The binder covers a patch of β-strands and neighboring loops on its target, a Tat pathway signal sequence domain protein from Rhodobacterales. Valine, leucine and alanine side chains make much of this surface hydrophobic, with polar residues among them, including two glutamates and an arginine.

Target sequence: MLLGQEGAAQAAPSISVEMNQIQQHEGACQLTFMLRNTLESDIATLVFETVLLTKDGAVNRLTLFDMRDVPSGTPRVRQFNVPALACVDLGQVLINGVAECSGNALDAQTCIQALQFPSRIDVEILG

Starting design, an 87-residue minibinder: GLTFKELKEIIKNGLKEGKKEYKKEGKKIEKISIYELIDILTIYLYKNGLKKYIKKLQDKLLNKKLTEEEIEELIEIYEKYGVKVKQ

The two are predicted to dock like this:
Amino acid sequence: MLLGQEGAAQAAPSISVEMNQIQQHEGACQLTFMLRNTLESDIATLVFETVLLTKDGAVNRLTLFDMRDVPSGTPRVRQFNVPALACVDLGQVLINGVAECSGNALDAQTCIQALQFPSRIDVEILG
Amino acid sequence: GLTFKELKEIIKNGLKEGKKEYKKEGKKIEKISIYELIDILTIYLYKNGLKKYIKKLQDKLLNKKLTEEEIEELIEIYEKYGVKVKQ
């Protein structure tokens, strides 16, 4: 009897901030994030307070990642060239705070509570 | 846009706050690159509603917009805050 399975038994709406790729450039490590917003509302501004950790877990750098806007249903790729960082030294990305997470029809608490930080590579996002 | 007087105030306040923030994470900052300095100052500006100065700050510090006298003044400020900045 399988008739009761129709309907929206979907995962809760979320804002996925995926660690997608790191790539060594001359003098900088390029971090690539893939962002997917399944909320009904657009994110107008998304900014993270981050700590870059070495492979041994030591603090390398405190920085901001400004992800800009993340519209509902439209994925975004955001890339950051972090100068004076060798990618081989990067162990983890710590989201130490959310400096901004909001939109015109999206309050900050709802925005922050929807955040997820998956990774498809060996560098994880902690947060 | 950004005057040298404004730049000095940003650097003083930003280093004070940046040293505190790094200390919370267990790291003492003493010898940093110009890029690490810019990251510290950018965080300060953003948190204090001064993000309009971020691009102007980057331009001033990275694009040779400072005289030798101005650079010497900044080095004195860095030393007062216990920091050496590598170009």
């Amino acid at each position: 009897m399988l008739l009761g399975q129709e309907g929206a038994a979907q995962a809760a709406p979320s804002i996925s901030v995926e660690m997608n790729q790191i790539q060594q450039h001359e003098g900088a490590c390029q971090l690539t994030f893939m962002l997917r917003n399944t909320l009904e509302s657009d994110i107008a501004t998304l900014v993270f307070e981050t700590v870059l950790l070495t492979k041994d877990g030591a603090v390398n750098r405190l920085t901001l990642f400004d992800m800009r806007d993340v519209p509902s249903g439209t994925p975004r790729v955001r890339q950051f060239n972090v100068p004076a960082l060798a990618c081989v030294d990067l162990g983890q990305v710590l989201i130490n705070g959310v400096a901004e997470c909001s939109g015109n029809a999206l309050d900050a608490q709802t925005c922050i509570q929807a955040l997820q930080f998956p990774s498809r590579i060996d560098v994880e996002i902690l947060g | 846009g950004l005057t040298f007087k404004e730049l000095k105030e940003i650097i003083k306040n930003g280093l004070k706050e940046g040293k505190k923030e790094y200390k919370k994470e267990g790291k003492k900052i003493e010898k940093i690159s110009i890029y690490e300095l810019i990251d510290i100052l950018t965080i300060y500006l953003y948190k204090n509603g001064l993000k309009k100065y971020i691009k102007k700050l980057q331009d001033k510090l990275l694009n040779k917009k400072l005289t030798e006298e101005e650079i010497e003044e900044l080095i004195e400020i860095y030393e007062k805050y216990g920091v050496k900045v590598k170009q």

All structures and binding outcomes described here come from computation, not experiment.

In the starting design, the binder's first helix and the following loop lie against the target around Val59 to Leu62. Its second helix runs from target Pro83, across Thr63 and Leu64, to Glu49 and Glu100. Each variant is made from, and compared with, the best design so far, called the parent.

The first variant has leucine in place of Glu25, a first-helix residue that rests on target Leu62 and hydrogen-bonds to Asn96. Predicted affinity is higher, and this variant becomes the parent. The leucine settles against target Val51 and Val59, so a nonpolar side chain probably suits this hydrophobic spot better than a carboxylate. The gain comes despite binder Glu21 now lying near the like-charged target Glu49.

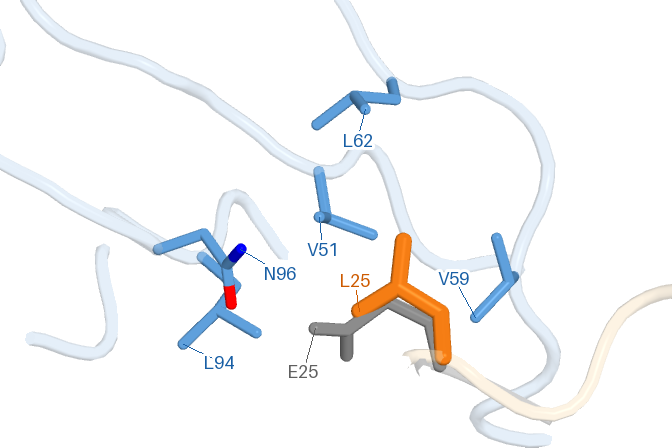
Leucine (orange) in place of Glu25 (gray), with target Val51, Val59, Leu62, Leu94 and Asn96 in blue. These views use one predicted model apiece and draw its polar contacts as dashes; some don't hold up in repeat predictions, and the text doesn't count them.

On the second helix, the next variant puts tyrosine in place of Lys47, which forms a salt bridge with target Glu49. The change is predicted to strengthen binding and is carried forward. Tyrosine hydrogen-bonds to Glu49 and lies against both it and target Ala99, while binder Lys51 gains a salt bridge with target Glu100. The ring likely helps by covering more surface while preserving a polar link to the glutamate.

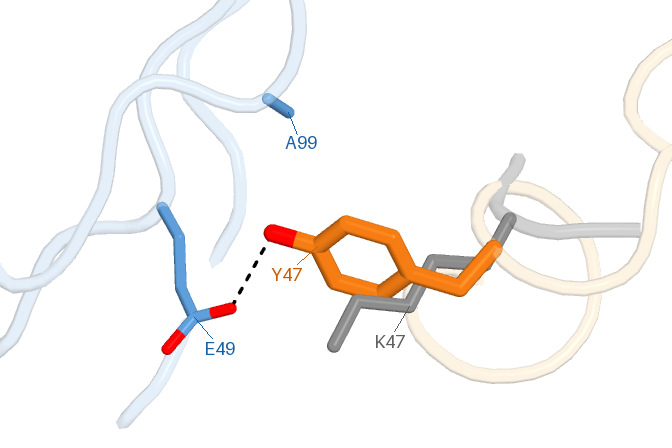
Tyrosine in place of Lys47, beside target Glu49 and Ala99.

Three changes come together: threonine in place of Tyr35, valine in place of Ile43 and tryptophan in place of Tyr47. In the parent, Tyr35 touches target Pro83, Ile43 spans target Leu62, Thr63 and Leu64, and Tyr47 meets target Glu49 and Ala99. This variant is predicted to bind far worse. Threonine still reaches Pro83, tryptophan keeps the Glu49 hydrogen bond, and binder Asp39 gains a salt bridge with target Arg61, but valine retains only Thr63. Looser packing may be responsible, though no single change can be blamed.

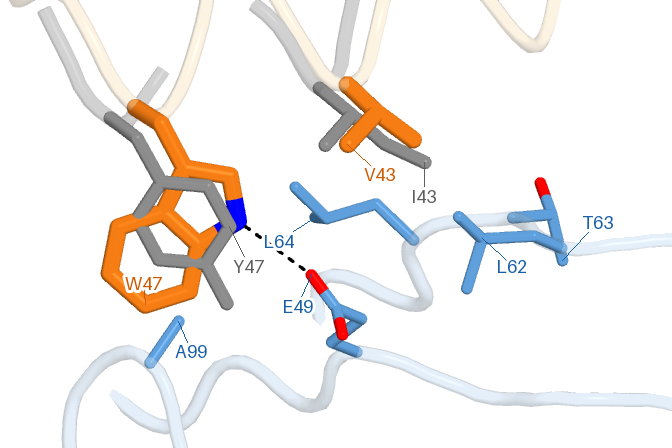
Valine in place of Ile43 and tryptophan in place of Tyr47, with target Glu49, Leu62, Thr63, Leu64 and Ala99.

Another variant carries lysine in place of Tyr46, whose ring sits against target Val47, Leu64 and Ala99 and which hydrogen-bonds to Glu100. Predicted affinity is much lower, and the binder can no longer be placed reliably on the target. A flexible, charged chain is presumably a poor substitute for a ring among these nonpolar residues.

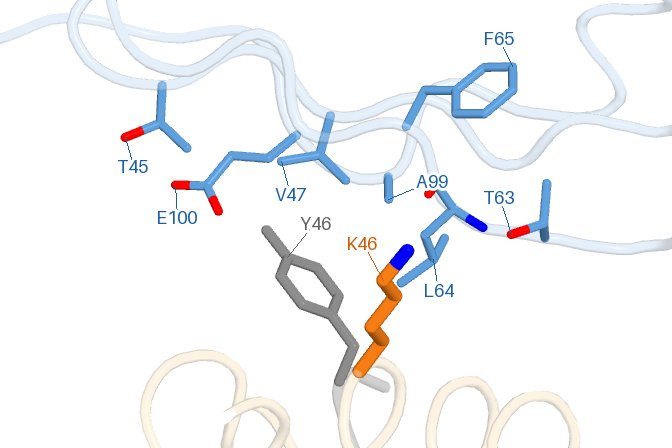
Lysine in place of Tyr46, overlaid on the parent's pose, near target Val47, Leu64, Ala99 and Glu100.

Next come leucine in place of Lys27, glutamine in place of Glu36 and leucine in place of Tyr47. From the loop, Lys27 hydrogen-bonds to the backbone of target Val59 and Asn60; Glu36 forms a salt bridge with target Arg61, and Tyr47 engages target Glu49 and Ala99. Together they are predicted to diminish binding sharply. Leu27 touches Val59 without hydrogen bonds, Gln36 bonds to the Asn60 backbone, and Leu47 only grazes Ala99. Binder Tyr22 also loses its hydrogen bond to the target Leu62 backbone, and binder Lys51 its salt bridge. The combined loss of polar links is a plausible cause.

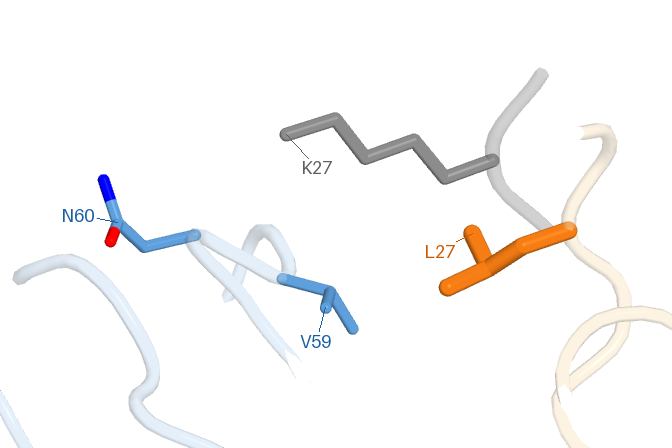
Leucine in place of Lys27, next to target Val59 and Asn60.

A further variant combines asparagine in place of Ser33, valine in place of Ile38 and lysine in place of Leu50. These lie on the binder's first strand, second helix and third helix, respectively, and none has a lasting contact with the target. The set is predicted to boost binding, and all three changes pass into the parent. Asn33 just brushes target Ala84 and the others still make no consistent contact, so the interface does not explain the gain.

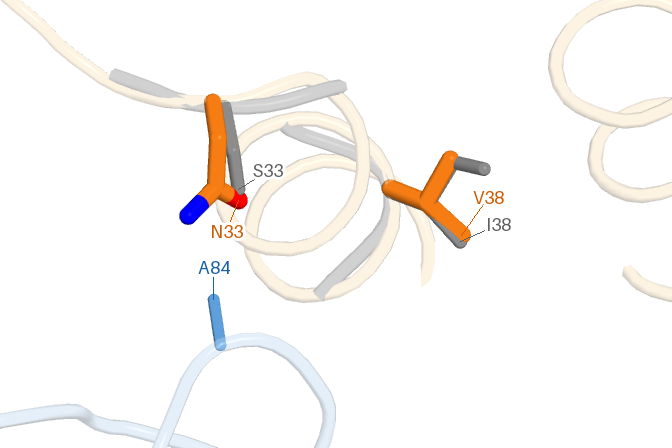
Asparagine in place of Ser33 and valine in place of Ile38, with target Ala84.

Threonine in place of Glu36 alters a second-helix residue that leans on target Arg61. Predicted affinity is about the same, and the parent stays. Threonine hardly reaches Arg61, and some contacts elsewhere lapse, including the bond from binder Lys27 to target Asn60. This suggests that the glutamate's contact contributes little.

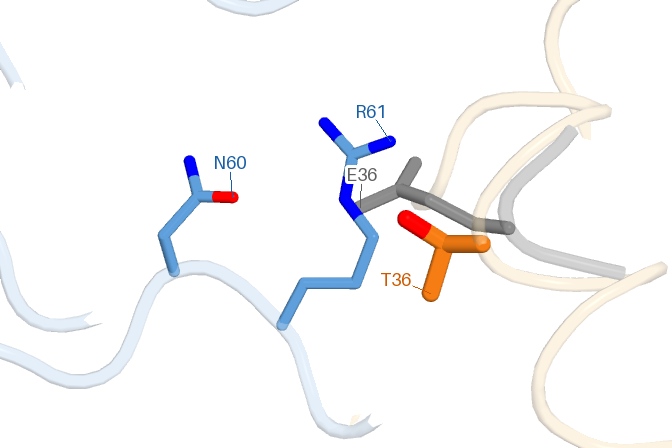
Threonine in place of Glu36, near target Asn60 and Arg61.

Back on the first helix, alanine goes in place of Leu25, which in this parent nestles among target Val51, Val59 and Leu62. The change is predicted to weaken binding greatly. Alanine makes only glancing contact with Val59 and Leu62, and although binder Glu21 is no longer close to target Glu49, that does not compensate. The site appears to need nonpolar bulk, beyond the mere absence of charge.

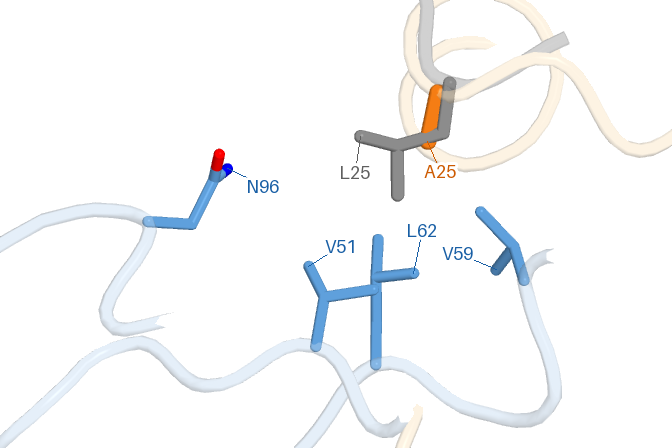
Alanine in place of Leu25, with target Val51, Val59, Leu62 and Asn96.

One variant has lysine in place of each of Tyr22, Tyr35 and Tyr47. Tyr22 rests on target Leu62 and bonds to its backbone, Tyr35 touches target Pro83, and Tyr47 contacts target Glu49 and Ala99. Predicted affinity is far lower, with no dependable model of the complex. Trading rings for positive charges probably strips away packing, but the share of each position is unknown.

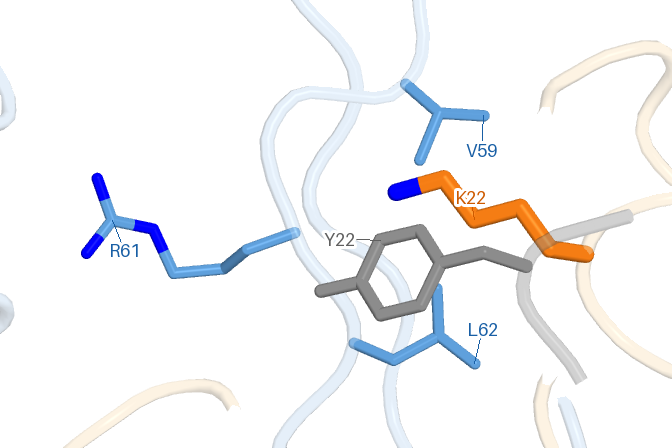
Lysine in place of Tyr22, beside target Val59, Arg61 and Leu62.

Threonine in place of Glu21 is then combined with valine in place of both Ile43 and Tyr47. Glu21 sits near the negative charge of target Glu49, Ile43 covers target Leu62 through Leu64, and Tyr47 bonds to Glu49 while touching target Ala99. The variant is predicted to bind much worse. Thr21 picks up Leu62 as binder Leu25 loses it, and Val43 keeps the isoleucine's partners and adds Glu49, but Val47 scarcely reaches Glu49 or Ala99. Losing the tyrosine may outweigh any relief of repulsion, although the changes are not separated here.

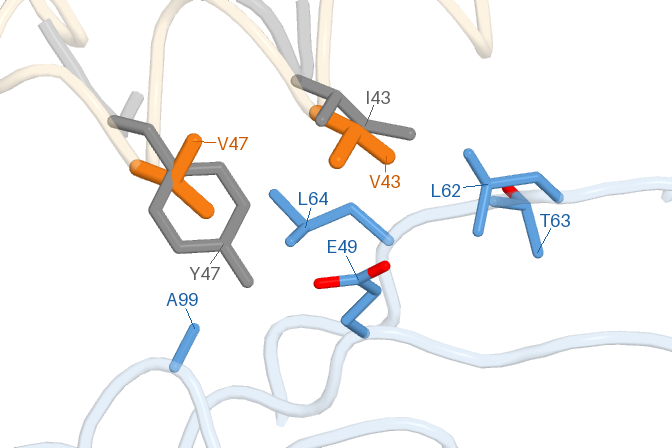
Valine in place of Ile43 and of Tyr47, with target Glu49, Leu62, Thr63, Leu64 and Ala99.

Glutamine in place of Asp39 changes a second-helix residue that touches and hydrogen-bonds to target Thr63. This is predicted to diminish binding severely. Yet glutamine bonds to both Thr63 and target Arg61 and reaches Pro83, so its contacts offer no clear explanation. Aspartate's short length or negative charge may matter.

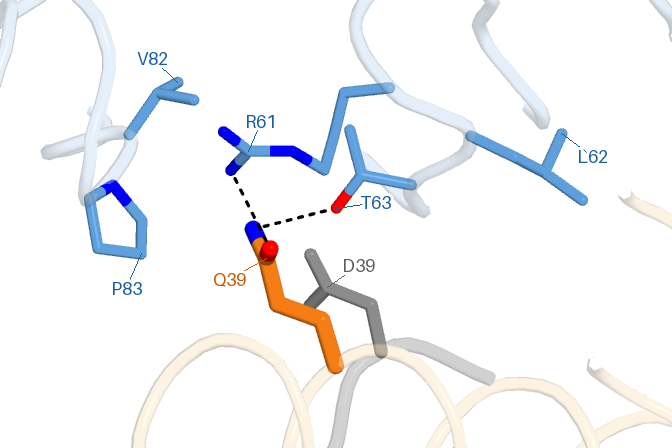
Glutamine in place of Asp39, near target Arg61, Thr63 and Pro83.

A helical turn along, methionine is put in place of Ile43, which lies across target Leu62, Thr63 and Leu64. Predicted binding is essentially unchanged, so the parent keeps isoleucine. Methionine covers the same residues and also reaches target Glu49. Either sizable hydrophobic side chain seems able to fill this space.

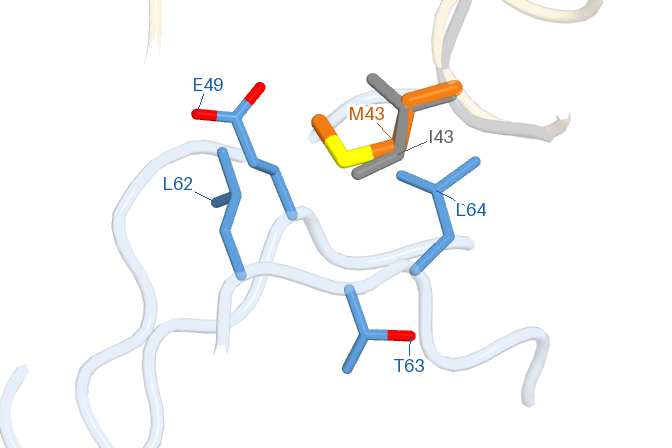
Methionine in place of Ile43, with target Glu49, Leu62, Thr63 and Leu64.

The next variant has only asparagine in place of Tyr47, the partner of target Glu49 and Ala99. Predicted affinity is lower. Asparagine makes faint contact with Glu49, without the hydrogen bond, and misses Ala99. Polarity alone is apparently not enough, and tyrosine's reach and broad ring probably both count.

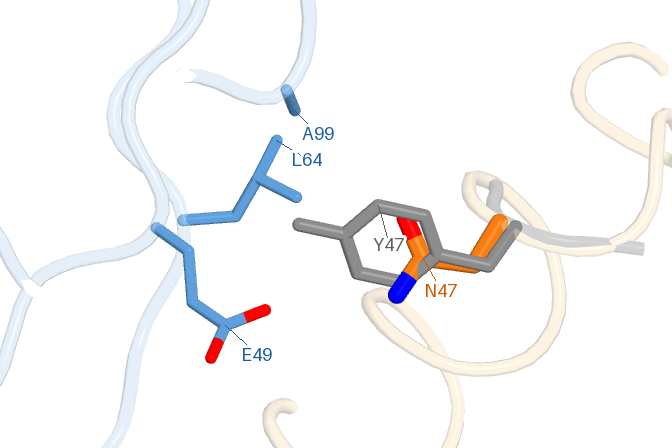
Asparagine in place of Tyr47, near target Glu49, Leu64 and Ala99.

Glutamate in place of Asp39 lengthens the side chain that bonds to target Thr63 while keeping its charge. The change is predicted to weaken binding. Glutamate retains that hydrogen bond and adds a salt bridge with target Arg61, as does binder Glu36, so again the contacts do not account for the result. Since glutamine fares worse still, the position may prefer a short side chain, with negative charge softening the cost of a longer one.

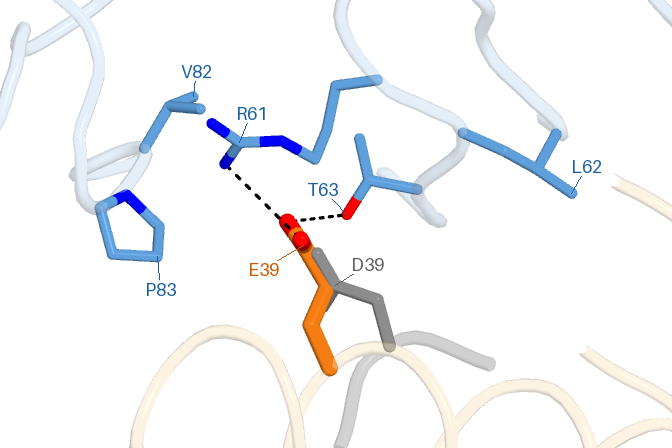
Glutamate in place of Asp39, beside target Arg61, Thr63 and Pro83.

Another variant puts serine in place of Ile43, over the target strand from Leu62 to Leu64. It is predicted to bind far worse, and its position on the target becomes uncertain. Given that methionine is tolerated, serine is likely too small and polar to cover this stretch.

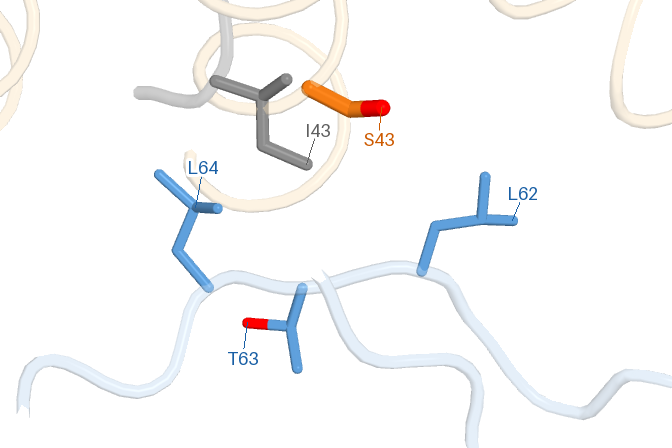
Serine in place of Ile43, with target Leu62, Thr63 and Leu64.

Lysine in place of Leu25, aspartate in place of Asn33 and lysine in place of Tyr47 are tried together. Leu25 contacts target Val51, Val59 and Leu62, Asn33 skims target Ala84, and Tyr47 meets target Glu49 and Ala99. Predicted affinity is much lower, and no convincing bound arrangement emerges. A charge in the hydrophobic spot and the loss of the ring are both plausible causes, but the three effects cannot be told apart.

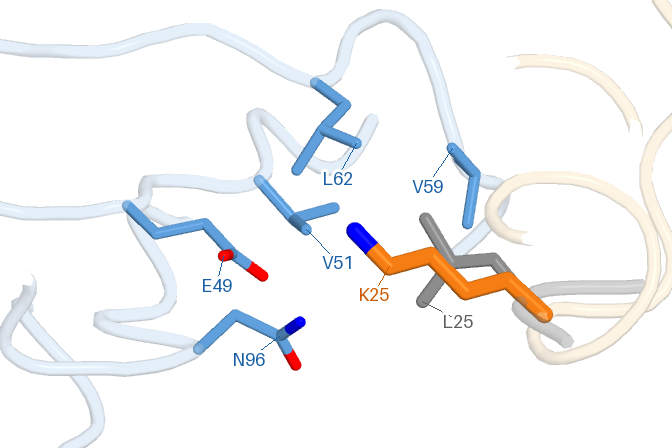
Lysine in place of Leu25, overlaid on the parent's pose, near target Val51, Val59 and Leu62.

The best design overall has leucine in place of Glu25, asparagine in place of Ser33, valine in place of Ile38, tyrosine in place of Lys47 and lysine in place of Leu50. It is predicted to bind far better than the starting design, and its interface is modelled with confidence.

Final sequence: GLTFKELKEIIKNGLKEGKKEYKKLGKKIEKINIYELVDILTIYLYYNGKKKYIKKLQDKLLNKKLTEEEIEELIEIYEKYGVKVKQ

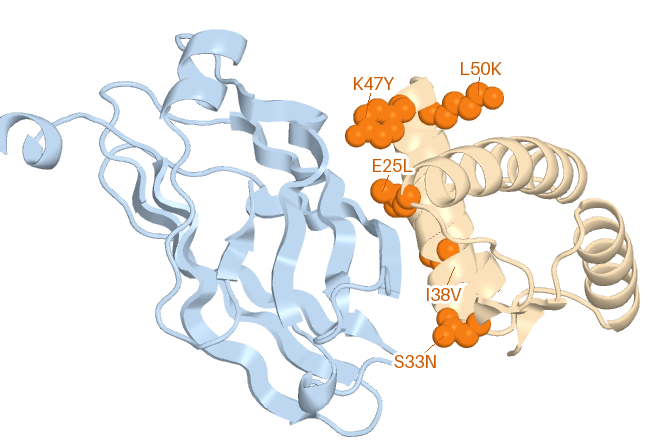
The whole final complex, with the target in pale blue, the binder in pale orange and the side chains that differ from the start as orange spheres.

For this target, the predictions favor a binder that covers the hydrophobic strand surface and hydrogen-bonds to the polar groups around it. That means a bulky nonpolar residue such as leucine at binder position 25, against target Val51, Val59 and Leu62, and isoleucine or methionine at 43, over target Leu62 to Leu64. Tyrosines are favored at 46 and 47, where they pair ring packing with hydrogen bonds to target Glu100 and Glu49, and aspartate at 39, facing target Thr63. Binder Tyr22, Lys27 and Tyr35 are reasonable to keep, though they are only ever changed in combination, while position 36 tolerates threonine. The predictions disfavor very small side chains at 25 and 43, lysine at 46 or 47, asparagine at 47, and glutamine or glutamate at 39, even though those longer side chains add contacts.